An exposed β-strand edge poses a particular chemical problem: its backbone groups need hydrogen-bond partners in the proper register, and any strand that supplies them must also fit the side chains nearby. The target here, an RCK N-terminal domain-containing protein from Paenibacillus, presents such an edge amid aromatic rings and positively charged loops.

Target sequence: MGTNEYALVTFPNPLAVDFIRTLKYRDIPFALMVNNDRSRQEAIDRGIEHVILVDTTKRKNKAVPEISIGPVYIFEESLTLTCRYLQLCRTWTSKPVYVITQKRHPSAVYTKLGANYVIYTKGKDVSFILQKE

Starting minibinder, 65 residues: GFNVKEIVEELPGYTVIFDLEEEDLSLPRKVFKELKKRPDKKFKEVIFVHDGKVIMKLTQETINN

Here is the predicted structure of the unmutated complex.
Amino acid sequence: MGTNEYALVTFPNPLAVDFIRTLKYRDIPFALMVNNDRSRQEAIDRGIEHVILVDTTKRKNKAVPEISIGPVYIFEESLTLTCRYLQLCRTWTSKPVYVITQKRHPSAVYTKLGANYVIYTKGKDVSFILQKE
Amino acid sequence: GFNVKEIVEELPGYTVIFDLEEEDLSLPRKVFKELKKRPDKKFKEVIFVHDGKVIMKLTQETINN
């Protein structure tokens, strides 16, 4: 019995780039989630093996990843996009969903949509969230 | 930076983490003091991190004791 659960990380975002470097270093399987073709191509150009393109313009999205989704890390670009990702990801996994934000929106906005952790940061590196063991 | 009263008012039933820069290191004490004024305020936990380390963790037990 092997583990084939993948951390899911939203892309692009400068903090996400640093975060996936840490995931690679720790040999943690991961996939990138993107909502447009340009970002998908950028992820591919960076050599990312698992890239999931989703349509965030519609409330209903029937796309189901072919990989098992573990924890989800949403690096906020905009509130609207973050909320769309939350709504989608809750249907894919029961594992923790993290929102990492450099903005000051009320945390209830995220947690009402299923975020388990909200990290308010001005920092450059949030790899501390991987140190829970 | 942070508005202490807004933070306390908005605390949810989930974990909130503040990753602090050096200029914000007074925030944990200010949030703690504000929460002590409201012993009936329900929340799960607030974690303050600086330089990759947890510097303070507030729970209902911490405030009520």

The binder's first strand pairs with the backbone of target Val118 and Tyr120. Its first helix and adjoining loops meet the target from Arg104 to Asn116, while its second helix faces target Lys122. All structures and changes in binding described here are predicted, not measured. Each mutant is built on, and compared with, the best design so far, called the incumbent.

## Mutant 1: D24N

Asp24, in the binder's second helix, forms a salt bridge with target Lys122. According to the prediction, D24N makes the binder no better or worse at holding the target. The neutral Asn24 finds no lasting partner, which suggests that this bridge contributes little. The starting design stays.

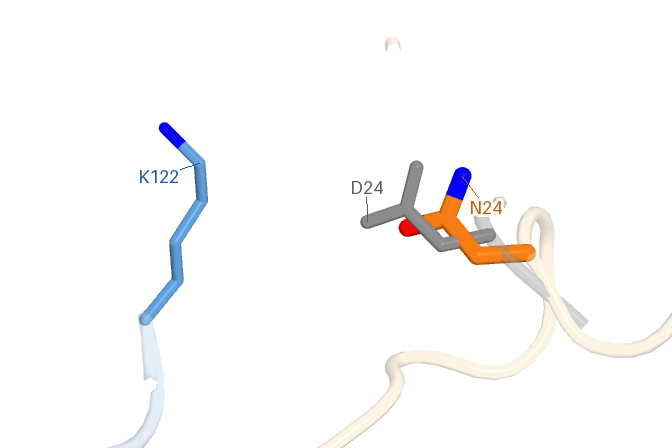
D24N beside target Lys122, with the old side chain gray, the new one orange and the target blue. Each close-up shows one of several predicted models, with close polar atoms joined by dashes; some don't hold up in repeat predictions, and the text doesn't count them.

## Mutant 2: F2L+I17Q+E23G

Binder Phe2 rests against target Arg104, and binder Glu23 pairs with target Lys122. Ile17, in the first strand, makes backbone hydrogen bonds to target Val118 and Tyr120 and contacts Ile119 and Phe128. The predicted effect of F2L+I17Q+E23G on binding, judged against the incumbent, is a large reduction.

The mutant cannot be placed reliably on the target and is dropped. A polar amide on a hydrophobic patch is a plausible cause, but any of the three changes could contribute.

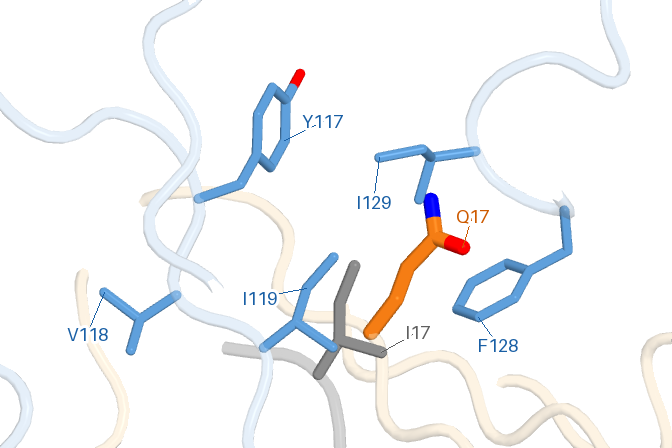
I17Q with target Tyr117, Val118, Ile119, Phe128 and Ile129.

## Mutant 3: E10I

Glu10, in the binder's first helix, lies against target Pro106. Assuming the binder acquires E10I, the complex is expected to be less stable. Ile10 touches target Arg104 and Tyr120 and hydrogen-bonds through its backbone to Ser107, but both salt bridges to target Lys122 disappear. Accommodating the branched side chain may shift the binder at the expense of distant contacts. Glu10 stays.

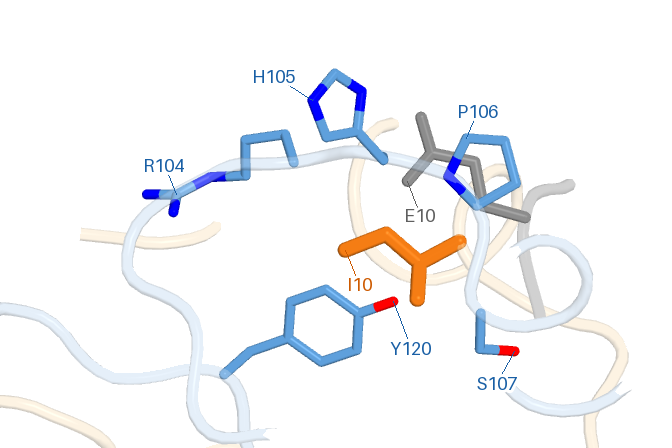
E10I with target Arg104 through Ser107 and Tyr120, the old binder overlaid on the new pose.

## Mutant 4: E23D

This change shortens binder Glu23, the other acid paired with target Lys122. In the model, the E23D variant seems to bind about as strongly as the incumbent. Asp23 makes no persistent contact, and binder Asp24 loses its bridge too. These bridges therefore look dispensable, so their loss alone probably does not explain E10I. The incumbent stands.

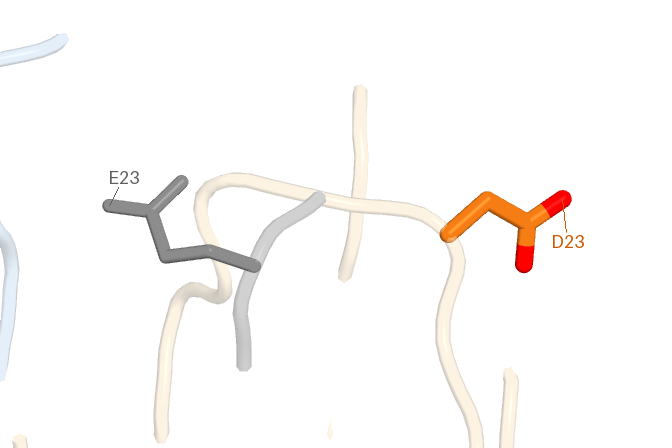
E23D, with the old binder overlaid on the new pose and no target residue near enough to draw.

## Mutant 5: F43Y

Phe43 sits in a binder loop without a regular target partner. If F43Y is made, the binder is predicted to bind equally well. Tyr43 also has no steady contact, so its added hydroxyl presumably offers the interface nothing. The change is not kept.

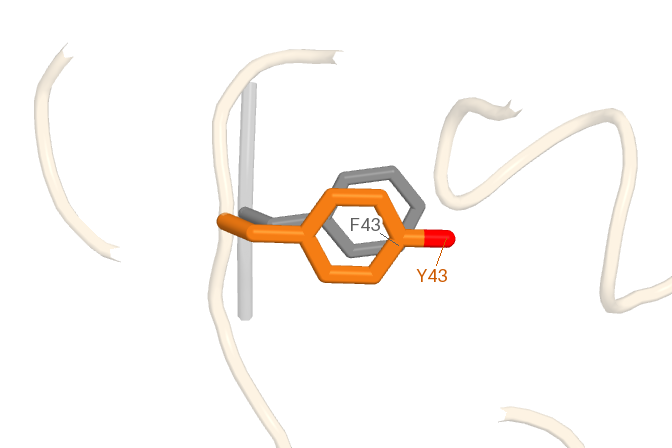
F43Y, with no target residue close enough to show.

## Mutant 6: I17Y

Binder Ile17 covers target Ile119 and Phe128 from within the paired strand. According to the prediction, I17Y leaves the binder's hold about the same. Tyr17 preserves those contacts and the backbone hydrogen bonds, suggesting that the patch has room for a ring but gains little from one. Ile17 remains.

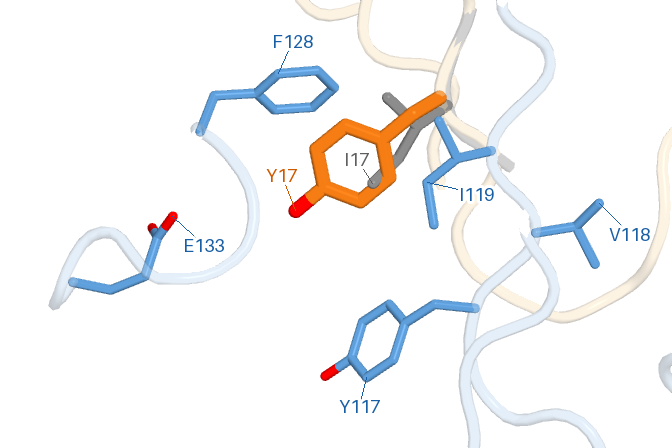
I17Y with target Tyr117, Val118, Ile119, Phe128 and Glu133.

## Mutant 7: Y14G

Tyr14, in the loop before the binder's first strand, leans on target Thr111 and Asn116. The computed effect of Y14G on binding is a large improvement, and this mutant becomes the incumbent.

Gly14 only grazes those residues, while binder Pro12 gains a contact with target Ala108. The ring may have been keeping the loop from settling comfortably: a side chain can touch the target and still cost more than it contributes.

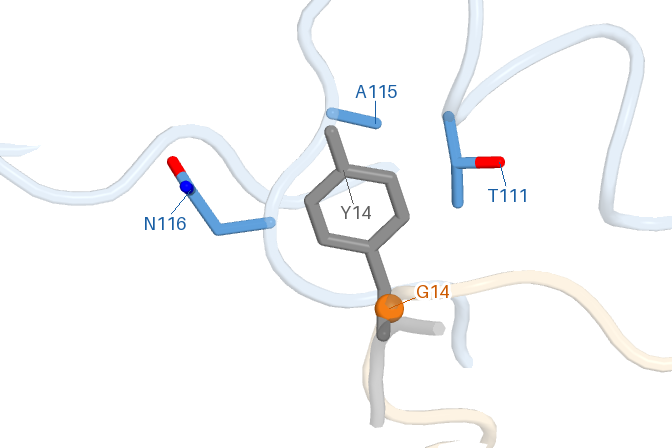
Y14G with target Thr111, Ala115 and Asn116.

## Mutant 8: D19W

Asp19, in the binder's first strand, pairs with the backbone of target Tyr120, hydrogen-bonds to Thr121 and touches Phe128. Assuming the binder acquires D19W, the modelled complex will be much less stable.

Trp19 keeps the backbone pairing and contacts target Thr121, Val126, Phe128 and Ile129. However, the hydrogen bond to Thr121 goes, and binder Ile17 and Val49 both lose target Phe128. The bulky indole apparently makes its contacts by displacing more useful ones. Asp19 stays.

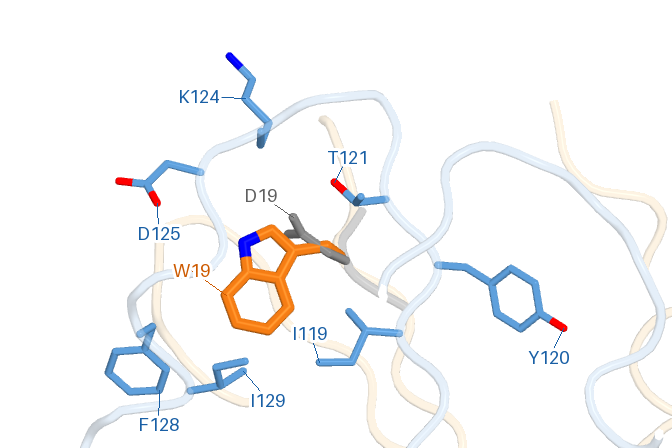
D19W amid target residues including Tyr120, Thr121, Phe128 and Ile129.

## Mutant 9: G14K

Binder Gly14 makes only glancing contact with target Thr111 and Asn116. In the model, the G14K variant seems to bind more strongly than the incumbent, which it replaces. Lys14 lies against target Thr111, although binder Pro12 gives up target Ala108. A flexible chain probably restores useful packing where the rigid tyrosine ring fits poorly.

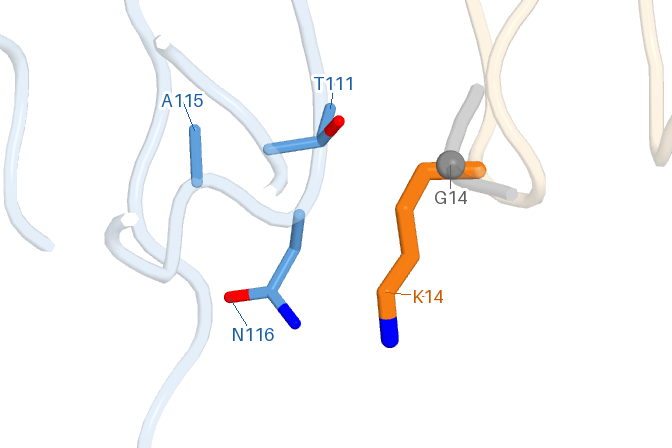
G14K with target Thr111, Ala115 and Asn116.

## Mutant 10: T15L

Thr15 opens the binder's first strand, touching target Tyr117 and pairing with the backbone of Val118. If T15L is made, the binder is predicted to bind far worse. Leu15 still meets Tyr117 but loses the backbone hydrogen bond. Threonine is small, polar and well suited to strands, and the larger leucine may disturb the local fit. Thr15 is retained.

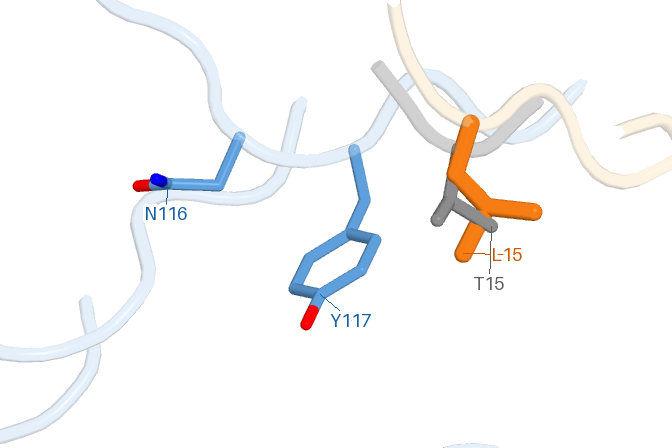
T15L with target Asn116 and Tyr117.

## Mutant 11: E6Q+I17V+G52A

In the incumbent's first helix, Glu6 hydrogen-bonds to target His105 and touches both it and Pro106. Binder Ile17 covers target Ile119 and Phe128, and binder Gly52 brushes target Phe128 and Gln131. According to the prediction, E6Q+I17V+G52A makes the binder worse at holding the target.

Gln6 keeps Pro106 but loses His105, whereas Val17 and Ala52 keep their predecessors' partners. That casts suspicion on position 6 without isolating it. None of the changes is kept.

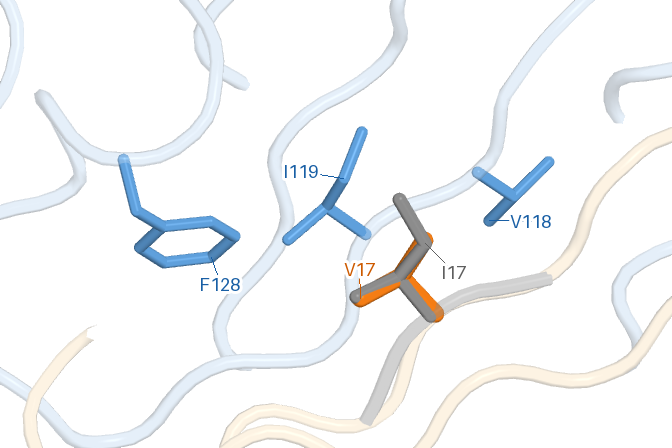
I17V with target Val118, Ile119 and Phe128.

## Mutant 12: E6A

Here binder Glu6, the partner of target His105 and Pro106, changes alone. The predicted effect of E6A on binding is a large reduction. Ala6 holds neither residue, suggesting that a long side chain able to accept a hydrogen bond helps anchor this helix. That reading also fits the partial loss of contact with glutamine. Glu6 stays.

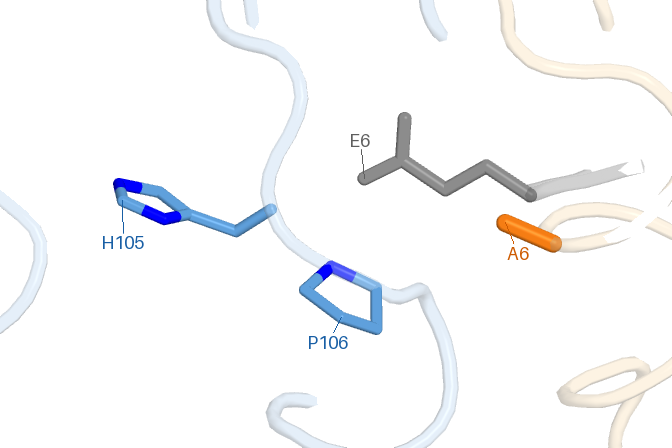
E6A with target His105 and Pro106.

## Mutant 13: I17F

Binder Ile17 still sits over target Ile119 and Phe128. Assuming the binder acquires I17F, the complex is expected to be about as stable as before. Phe17 maintains the packing and strand pairing, and binder Phe18 gains a contact with target Pro106. As with tyrosine, a ring seems merely to match isoleucine, so the incumbent stands.

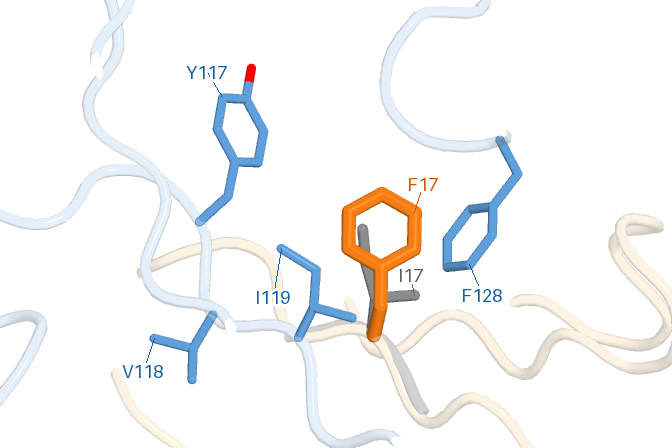
I17F with target Tyr117, Val118, Ile119 and Phe128.

## Mutant 14: G1S+P12E+T15I

Binder Gly1 skims target Arg104, binder Pro12 now rests on target Thr111, and binder Thr15 engages target Tyr117 and Val118. In the model, the G1S+P12E+T15I variant seems to bind far less strongly than the incumbent, and it is set aside.

Yet binder Ser1, Glu10, Glu12 and Ile15 add hydrogen bonds to target Arg104, Ser107, Thr111 and Asn116, respectively, and the Val118 pairing survives. The contacts do not explain the result. Replacing Thr15 with a larger hydrophobic residue is a feature shared with T15L, but its part here is uncertain.

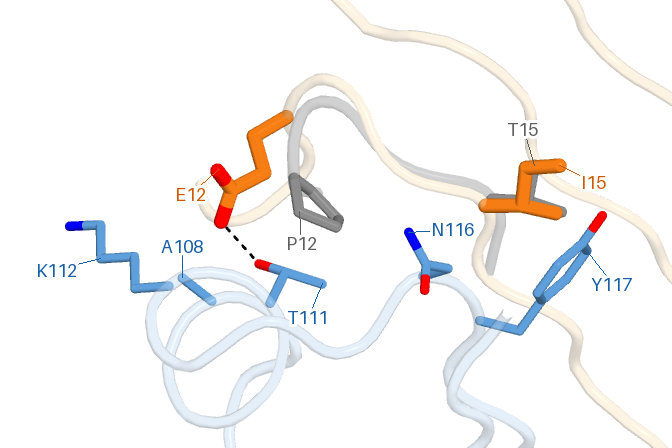
T15I and P12E with target Ala108, Thr111, Lys112, Asn116 and Tyr117.

## Mutant 15: V49K

Val49, in the binder's second strand, touches target Phe128. If V49K is made, the binder is expected to bind worse. Lys49 still reaches that ring, and binder Glu10 adds contacts with target Ser107 and Ala108. The penalty may come from placing a charge by a hydrophobic patch, or from losing valine's preference for strands. Val49 remains.

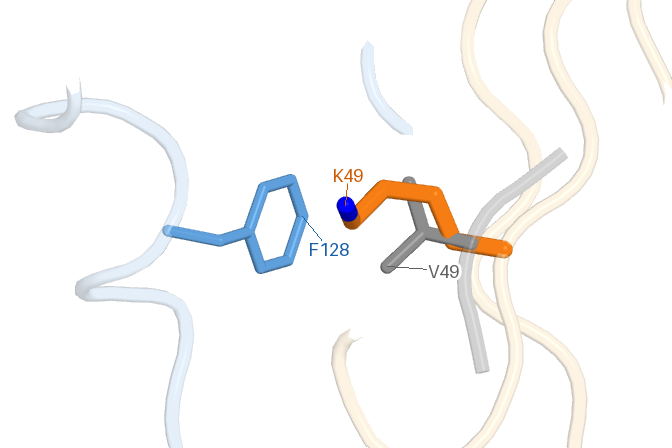
V49K with target Phe128.

## Mutant 16: F2L+P12E+D24E

Binder Phe2 now lies against target Arg104 and Tyr120, while binder Pro12 and Asp24 meet target Thr111 and Lys122, respectively. According to the prediction, F2L+P12E+D24E weakens the binder's hold.

Leu2 keeps target Arg104 but trades Tyr120 for Pro106. Glu12 scarcely reaches target Thr111, and Glu24 switches its salt bridge to target Arg104. Losing the aromatic contact with Tyr120 may matter, though the three effects cannot be separated. The incumbent is unchanged.

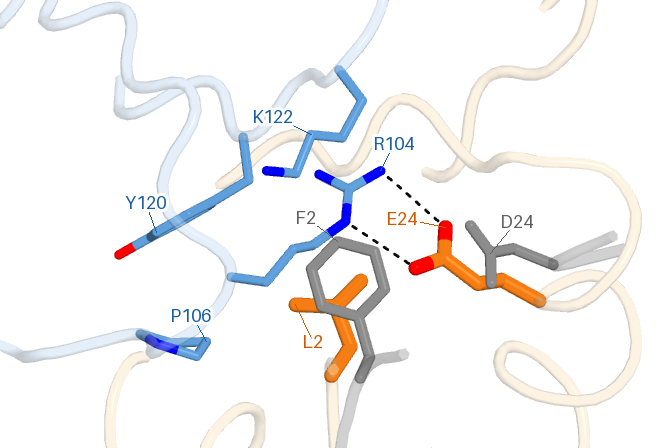
F2L and D24E with target Arg104, Pro106, Tyr120 and Lys122.

## Mutant 17: V16F

Val16, in the binder's paired strand, sits against target Tyr120. The computed effect of V16F on binding is a large reduction. Phe16 touches target Thr111 and Val118 as well as Tyr120, and binder Glu10 gains a hydrogen bond to the backbone of target Ala108. The extra contacts may reflect crowding in a space that valine already fills. Val16 stays.

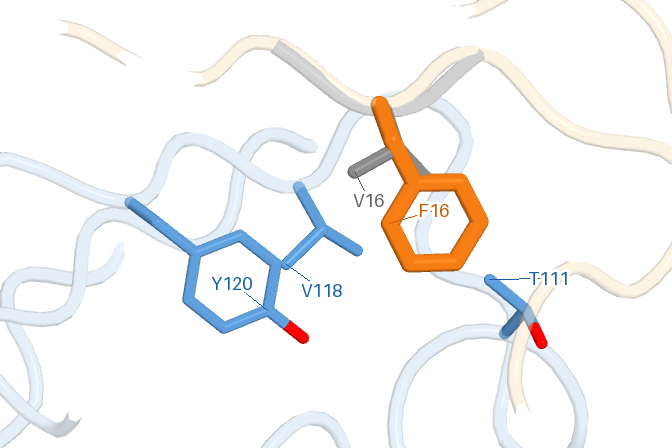
V16F with target Thr111, Val118 and Tyr120.

## Mutant 18: F2W+P12A+D24E

These changes affect binder Phe2, against target Arg104 and Tyr120; binder Pro12, against target Thr111; and binder Asp24, paired with target Lys122. Assuming the binder acquires F2W+P12A+D24E, the complex is predicted to be more stable, and all three are carried forward.

Trp2 and Glu24 keep the old partners, while Ala12 has no lasting contact. Binder Glu6 gains a salt bridge to target Arg104 and binder Glu10 gains hydrogen bonds to target Ser107, although binder Asp19 leaves target Phe128. A broader ring and a freer loop may seat the first helix better, but no single change can take the credit.

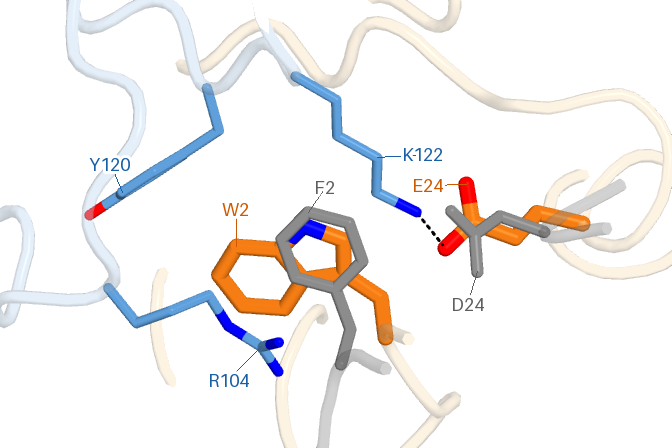
F2W and D24E with target Arg104, Tyr120 and Lys122.

## What the predictions favor

The best design overall is mutant 18, which carries F2W+P12A+Y14K+D24E relative to the start. It is predicted to bind far better than the starting design, and its interface is modelled with confidence.

Final sequence: GWNVKEIVEELAGKTVIFDLEEEELSLPRKVFKELKKRPDKKFKEVIFVHDGKVIMKLTQETINN

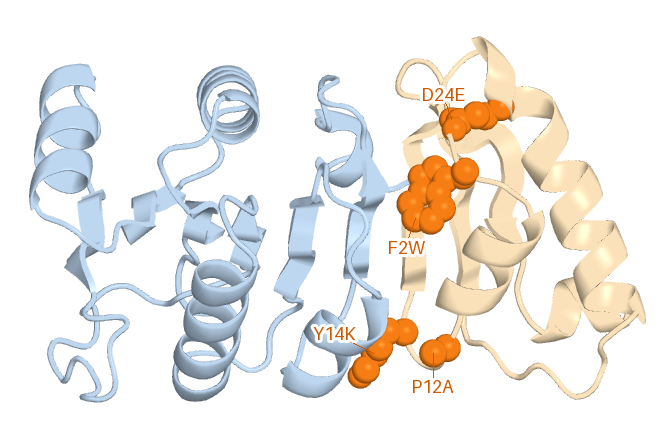
The whole final complex, with the target pale blue, the binder pale orange and the side chains that differ from the start as orange spheres.

The predictions favor a binder strand whose positions 15, 17 and 19 pair with the backbone of target Asn116, Val118 and Tyr120. Compact side chains suit this strand: binder Thr15 beside target Tyr117, binder Val16 against target Tyr120, and binder Asp19 hydrogen-bonded to target Thr121. Binder position 17 accepts isoleucine, phenylalanine or tyrosine over target Ile119 and Phe128, with binder Val49 adding hydrophobic cover.

Around the strand, they favor a flexible lysine at binder position 14 and glutamates at 6 and 10, facing target Arg104 through Ser107. An aromatic residue at binder position 2 also looks useful, though that evidence comes only from combined changes. The salt bridges to target Lys122 appear to matter little.

The predictions argue against enlarging binder positions 15, 16 or 19 with hydrophobic groups, restoring tyrosine at 14, trimming Glu6, or placing isoleucine at 10 or lysine at 49. At this site, added contacts alone are a poor guide to predicted binding.